# Designing a nanobody against a Streptomyces acyl carrier protein

Our target is an acyl carrier protein from Streptomyces: MSRTEKIQQYIEERFLVEFGGDLDADTDLFKAGVIDSFGYIQLMNFLEDEFAFQMDEADILTDVFVSLSSIDDFVARKLAEPNPR

We start from this nanobody, numbered sequentially along its chain: EVQLVESGGGLVQAGGSLRLSCAASGFTVSDSSMGWYRQAPGKQRVVVASINPRGSTQYSNSVKGRFTISRDNAKNTVYLQMNSLKPEDTAVYYCAKDGISYDGDRLTIYFYWGQGTQVTVSS

A model of the two together, with the target as the first chain:
């Protein structure tokens, strides 16, 4: 599966939602009530494990990535970086 | 002032049980998302369990089926019941309360932490 498909599938399964209906890639998942602070942290841990990179917690808690598209863009940027942490 | 005080940690043999408590003050636990994190030596602090205001719970895969988060609103306290403990559960356990802040359209998440309680599981 593609990067985007893996992220989308995790969100749908963990938070019991489906993209394509009421949700699109740009929907703010916090305002929609799909995800909360702890769910966001679990999602970020999933991304580290699935895509084998490390993240700085401060970077993900300020200017939070609230949508599928912004989360996907963040992962793409991390995979393009040579920095291990 | 938000304060979180963890207790109930200790040394326990593998297969044993412990119940951690988090006494909260400065807010009502049922109005916030609350959670437990743990940090093993040399490792990052990771989320273990959470409970939201509606009472919905989430667990990491490593503890699902063994740990239970709950709360007692009369005591303003959050609990973590840990059963079937394993040596890999050895860590400092932290109680956490979430907070969010908007600056315009920018969302910031921050957490309030307790001081932690040590759990050591011997083989």
């Amino acid at each position: 599966m593609s990067r985007t498909e893996k992220i989308q599938q995790y969100i749908e399964e963990r938070f019991l939602v489906e993209f394509g209906g009421d949700l699109d890639a740009d929907t703010d998942l916090f305002k929609a009530g799909v995800i909360d602070s702890f769910g966001y942290i679990q999602l970020m841990n999933f991304l580290e494990d699935e895509f084998a990179f490390q993240m700085d917690e401060a970077d993900i808690l300020t200017d939070v990535f609230v949508s599928l598209s912004s989360i996907d863009d963040f992962v793409a940027r991390k995979l393009a970086e040579p920095n291990p942490r | 002032e938000v304060q979180l005080v963890e207790s109930g940690g200790g040394l326990v043999q593998a297969g044993g049980s412990l119940r951690l408590s988090c006494a909260a003050s400065g807010f009502t636990v049922s109005d916030s998302s609350m959670g437990w994190y743990r940090q093993a030596p040399g490792k990052q602090r990771v989320v273990v369990a959470s409970i939201n205001p509606r009472g919905s719970t989430q667990y990491s895969n490593s503890v699902k089926g063994r740990f239970t988060i709950s709360r007692d609103n009369a005591k303003n306290t959050v609990y973590l019941q840990m059963n079937s403990l394993k040596p890999e559960d050895t860590a400092v356990y932290y109680c956490a309360k979430d907070g969010i802040s908007y600056d315009g359209d920018r969302l910031t998440i921050y957490f309030y932490w307790g001081q932690g309680t040590q759990v050591t599981v011997s083989s």

Every structure and every change in binding here is computed rather than measured.

## CDR2 and the contacts around the target's Ser37

Our first design carries Gln58Leu, in the binder's CDR2, and it ranks better than the start. The glutamine only grazes the target around Arg14 and Phe15, whereas leucine settles against Arg14. Arginine has a hydrocarbon stem beneath its charged tip, which plausibly suits a nonpolar neighbour. We keep Leu58.

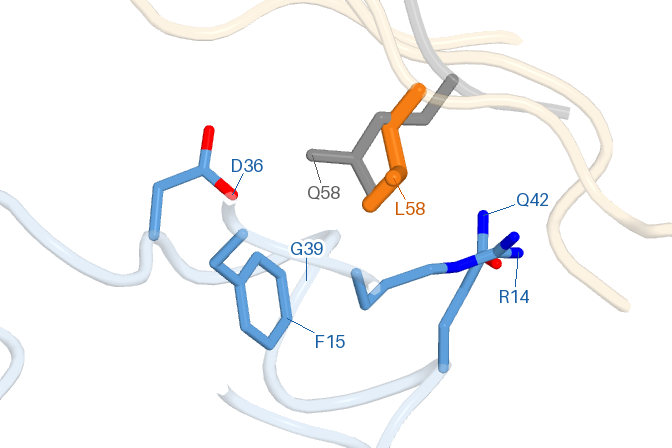
Gln58Leu is shown with the old side chain gray, the new one orange, and target residues, including Arg14 and Phe15, blue. Throughout, dashed lines are the polar contacts of just the one model drawn; the text goes by what most predictions agree on, which may be fewer bonds.

Next comes Asp98Tyr, in CDR3, and predicted affinity decreases sharply. The aspartate hydrogen-bonds to the target's Ser37 and rests against Ser37 and Phe38. With tyrosine, the binder cannot be placed reliably, so we have no new contacts to read. Perhaps the ring is too large for this site. Asp98 stays.

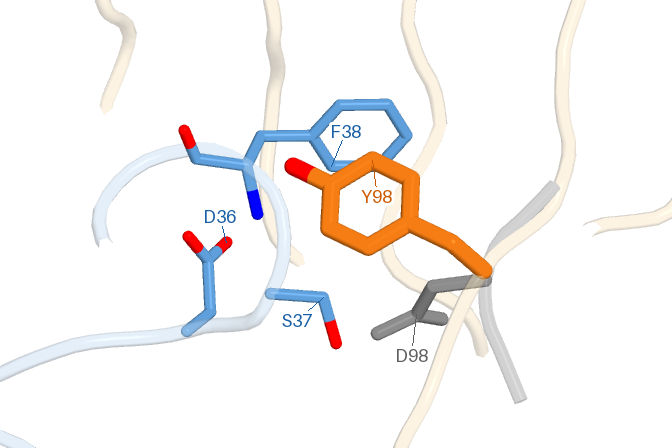
Asp98Tyr is overlaid on the earlier pose, beside the target's Asp36, Ser37 and Phe38.

Back in CDR2, Asn52Lys scores below the best design so far. Asparagine only brushes the target's Asp36, while lysine lies against it and hydrogen-bonds to the backbone of Gly33 and Val34. The binder's Tyr102 also gains a hydrogen bond to the target's Asp28. These apparent gains don't explain the result, and we retain asparagine.

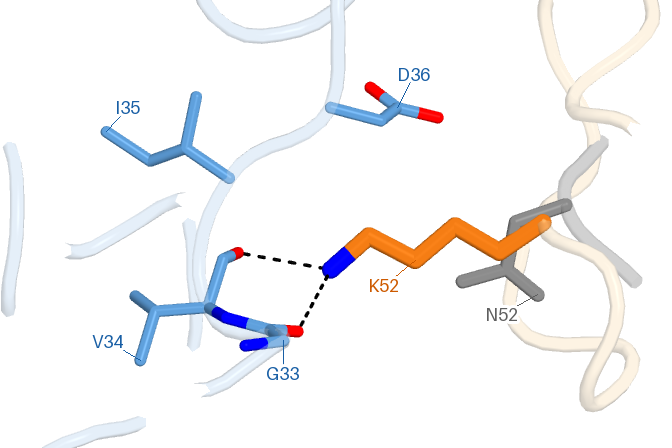
Asn52Lys appears with the target's Gly33, Val34, Ile35 and Asp36.

With Gly35Arg, in CDR1, the design ranks far worse. Glycine sits just within reach of the target's Phe38, and the arginine version has no dependable predicted arrangement. A long, charged side chain probably has nowhere to go beside that ring, so glycine remains.

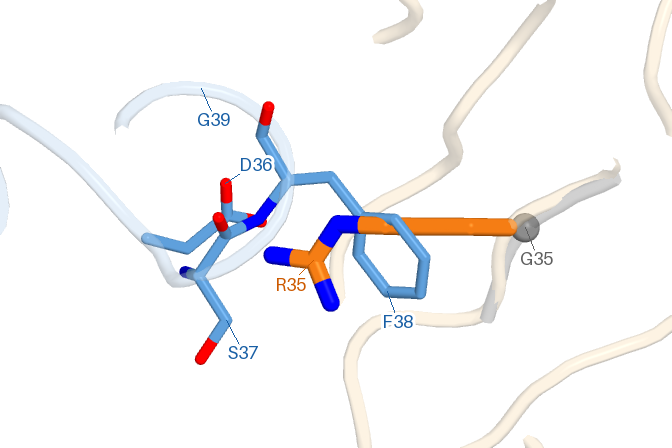
Gly35Arg is superimposed on the earlier pose, near the target's Asp36 through Gly39.

## CDR3 and the edge at the target's Arg14

Now we take two CDR3 mutations together, Ala96Val/Thr108Ile, and the modelled interface improves. Position 96 still meets the target's Phe38 and position 108 its Thr62, while the binder's Tyr102 loses contact with the target's Lys31. Larger, more hydrophobic side chains may fill the existing contacts better, though we cannot say which mutation matters. Both go forward.

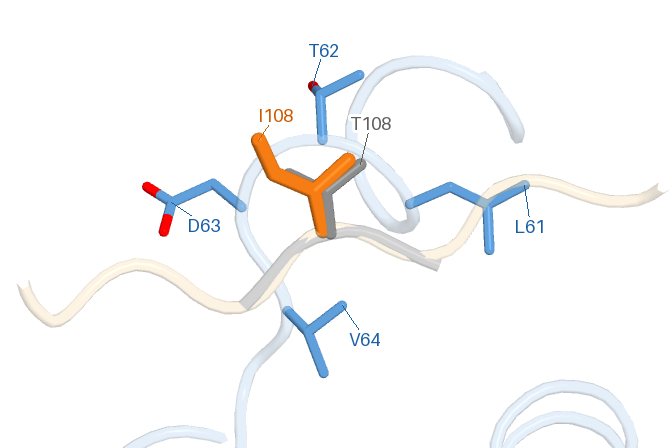
Thr108Ile is drawn with the target's Leu61, Thr62, Asp63 and Val64.

What happens if we reverse our first mutation, with Leu58Gln? The design is expected to be a weaker binder. This time glutamine both touches the target's Arg14 and hydrogen-bonds to it. But the binder's Tyr59 loses its backbone hydrogen bond to Arg14, and framework Val47 parts from the target's Gln42. The new bond may not repay those losses, and we stay with leucine.

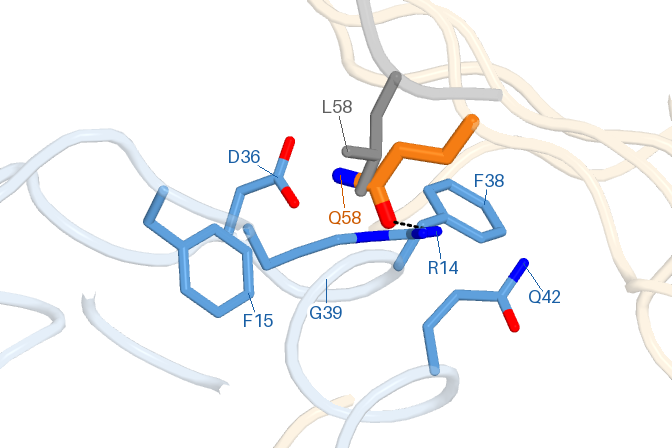
Leu58Gln is shown among target residues including Arg14, Phe15 and Gln42.

## CDR3 along the target's Phe30 and Val64

Ser101Asp/Leu107Ile, both in CDR3, ranks worse. Position 101 has no lasting contact with the target in either form. Isoleucine at 107 keeps leucine's contacts with the target's Phe30, Val64 and Val66, including the backbone hydrogen bond to Val64. The contacts therefore leave the loss unexplained; either the added charge or the altered branching could be responsible. We keep neither.

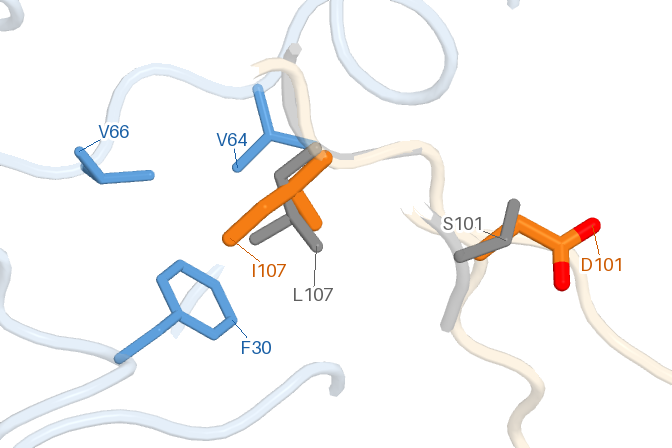
Ser101Asp/Leu107Ile appears with the target's Phe30, Val64 and Val66.

Further along the loop we try Ile109His, and the modelled interface deteriorates badly. Isoleucine nestles among the target's Phe30, Ser37, Tyr40, Leu61 and Val64, pairing its backbone with that of Leu61. Histidine gains a hydrogen bond to Ser37 but gives up Tyr40 and Leu61, and the binder's Leu107 loses its backbone bond to Val64. A polar ring seems poorly suited to this largely hydrophobic pocket, so Ile109 stays.

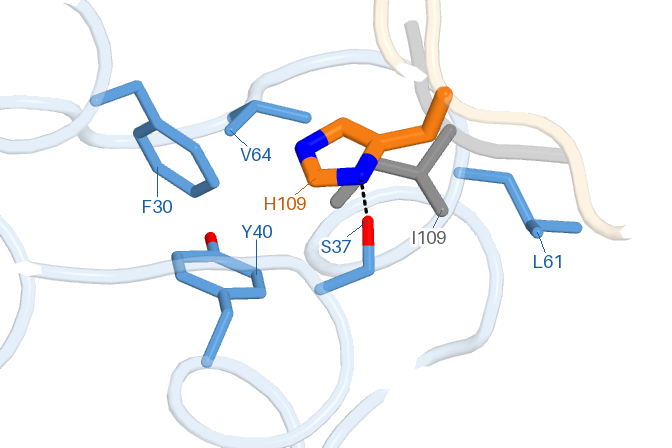
Ile109His is shown with the target's Phe30, Ser37, Tyr40, Leu61 and Val64.

Next door, Ile108Met leaves predicted affinity essentially unchanged. Methionine leans on the target's Thr62 just as isoleucine does, and the binder's Tyr102 regains contact with the target's Lys31. This position appears to accept either hydrophobic shape. With no clear gain, we continue with isoleucine.

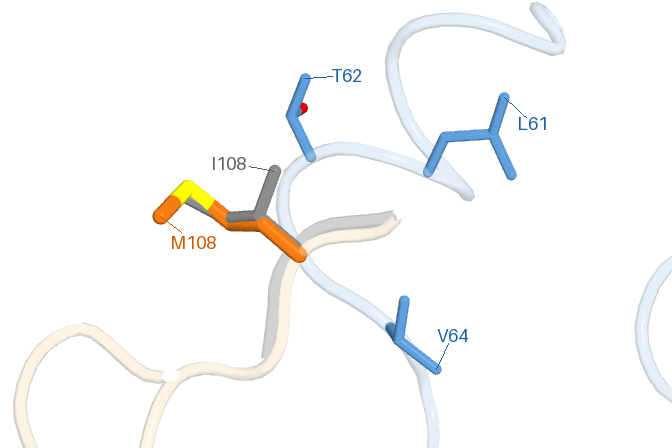
Ile108Met is drawn beside the target's Leu61, Thr62 and Val64.

## The binder's loops around the target's Phe38 and Val64

In CDR2, Ser50His/Tyr59Arg scores far below the best design so far. Histidine keeps serine's contact with the target's Phe38, but arginine loses the backbone hydrogen bond to Arg14 and hardly reaches that residue. The binder's Arg106 also leaves the target's Asp63. Crowding at Phe38 and repulsion between arginines are both plausible, and this design cannot separate them. We drop the pair.

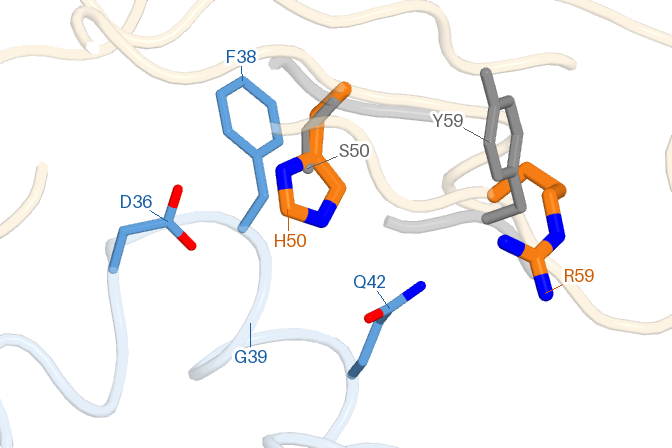
Ser50His/Tyr59Arg appears with the target's Asp36, Phe38, Gly39 and Gln42.

With Gly99Ser/Ile100Leu, in CDR3, predicted affinity increases. Position 99 makes no consistent target contact before or after, and position 100 only skims the target's Ser37 either way. The binder's Ser33 even loses its hydrogen bond to the target's Asp36. The contacts don't account for the gain, though a change in the loop's preferred shape might. We carry both mutations forward.

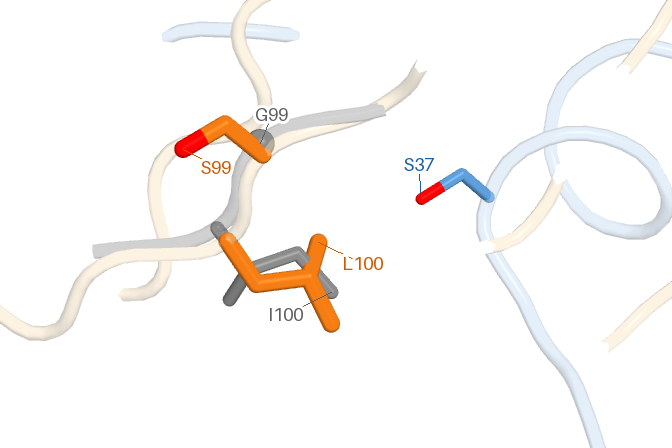
Gly99Ser/Ile100Leu is shown with the target's Ser37.

Staying in CDR3, Leu107Pro/Ile108Thr ranks worse. Proline holds on to the target's Val64 and Val66 but no longer reaches Phe30, which the binder's Leu100 now touches. Threonine still meets the target's Thr62. Proline's shorter reach may cost something, but we are also undoing half of an earlier favorable pair, so the cause is uncertain. Neither mutation is kept.

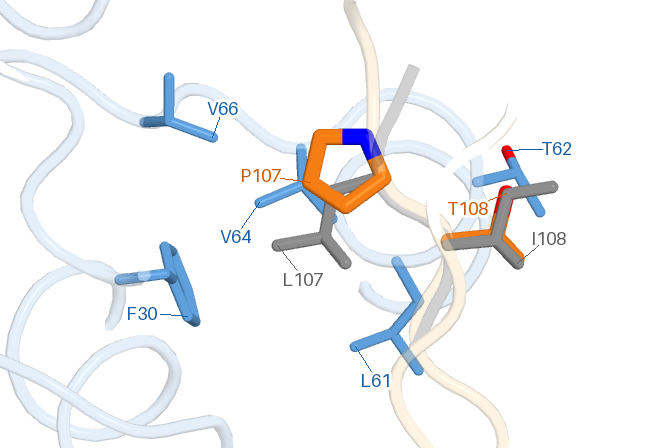
Leu107Pro/Ile108Thr is drawn with target residues including Phe30, Thr62, Val64 and Val66.

Gly35Met/Asn52Tyr changes CDR1 and CDR2 together, and is expected to be a much weaker binder. Asn52 by now hydrogen-bonds to the target's Asp36. Tyrosine preserves that bond, adds one to the backbone of Gly39, and spreads over Phe15, Val34 and Ile35, while methionine makes only glancing contacts. But the binder shifts, and its Ser33 and Tyr37 both come away from the target's Phe38. The added bulk may be prying that cluster apart, and we discard both mutations.

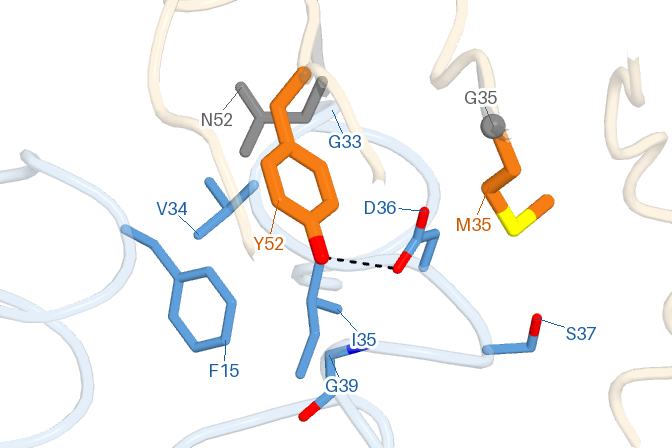
Gly35Met/Asn52Tyr is shown with the old binder laid onto the new pose, near the target's Phe15, Val34, Asp36 and Gly39.

Pair the same tyrosine with a CDR3 mutation, as Asn52Tyr/Tyr102Ile, and predicted affinity decreases steeply. Beforehand, Asn52 bonds to the target's Asp36 and Tyr102 rests on its Lys31; afterwards, no trustworthy complex emerges. Tyr52 is common to this design and the previous one, which makes it a suspect, but neither tests it alone. We set this pair aside too.

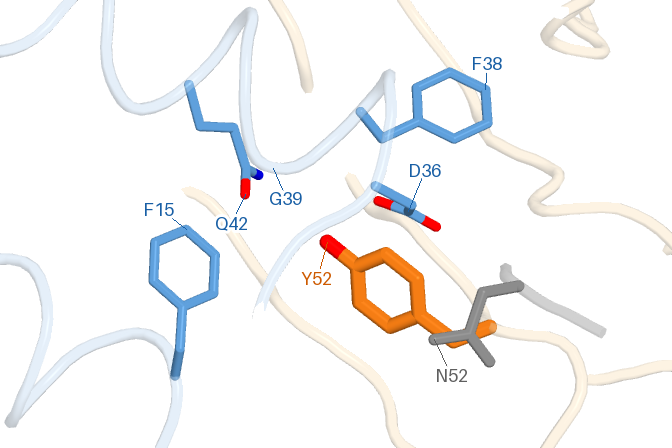
Asn52Tyr appears with target residues including Phe15, Asp36 and Phe38.

## The target's Arg14 and its Phe30 patch

Tyr59Ser/Leu107Phe, spanning CDR2 and CDR3, ranks far worse. Serine preserves the backbone hydrogen bond to the target's Arg14. Phenylalanine stays against Val64 and Val66, but both it and the binder's Ile109 lose the target's Phe30, even as Leu100 picks it up. The ring may disturb its neighbour's fit, though removing the tyrosine could also matter. We keep Tyr59 and Leu107.

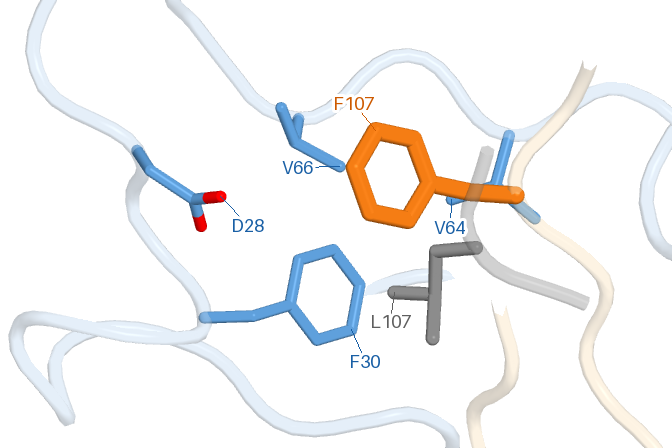
Leu107Phe is drawn with the target's Asp28, Phe30, Val64 and Val66.

In the same two loops, Leu58Asp/Leu107Val scores below the best design so far. Aspartate forms a salt bridge with the target's Arg14, but the binder's Tyr59 loses its backbone bond there, just as it does when Leu58 reverts to glutamine. Valine keeps the target's Val64 and Val66 and falls short of Phe30. The salt bridge apparently cannot offset the combined losses, and neither mutation goes forward.

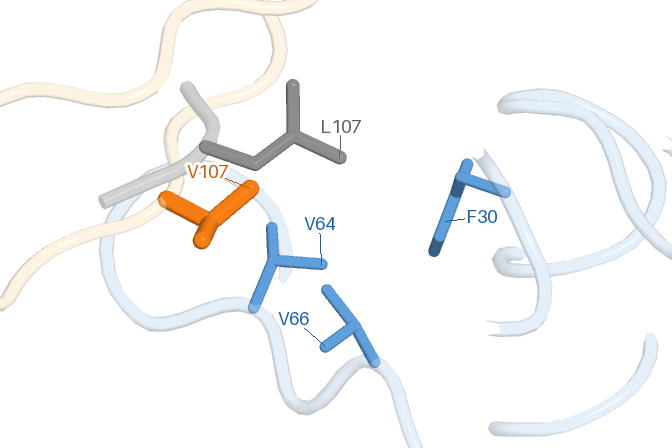
Leu107Val is shown beside the target's Phe30, Val64 and Val66.

## The whole interface

Our best design overall carries Gln58Leu/Ala96Val/Gly99Ser/Ile100Leu/Thr108Ile. It ranks far better than the start, and its interface is predicted with confidence.

Here is its sequence: EVQLVESGGGLVQAGGSLRLSCAASGFTVSDSSMGWYRQAPGKQRVVVASINPRGSTLYSNSVKGRFTISRDNAKNTVYLQMNSLKPEDTAVYYCVKDSLSYDGDRLIIYFYWGQGTQVTVSS

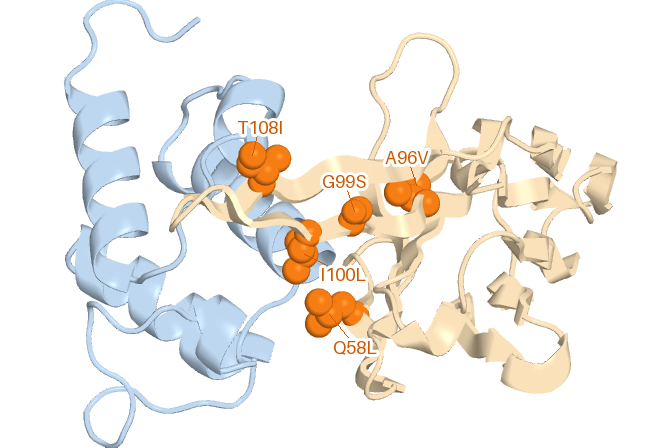
The final complex shows the target in pale blue and the binder in pale orange, with side chains that differ from the start as orange spheres.

So what does this target want? The predictions favor surrounding its Phe38 with the binder's Ser33, Tyr37, Ser50, Val96 and Phe111, with glycine left at 35. Beside that cluster, they favor short polar side chains, Asn52 and Asp98, hydrogen-bonding to the target's Asp36 and Ser37 respectively.

On the target's hydrophobic patch around Phe30 and Val64, they favor aliphatic Leu107 and Ile109, with their backbones bonded to the target's, although every replacement of Leu107 comes with a second mutation. At the edges, they favor leucine at 58 against the target's Arg14, and accept isoleucine or methionine at 108 against Thr62. Ser99 and Leu100 help as a pair, for reasons the contacts don't reveal.

The predictions argue against bulky residues at binder positions 35, 52 and 98, against a polar ring at 109, and against gaining a hydrogen bond or salt bridge at the expense of established packing and backbone bonds.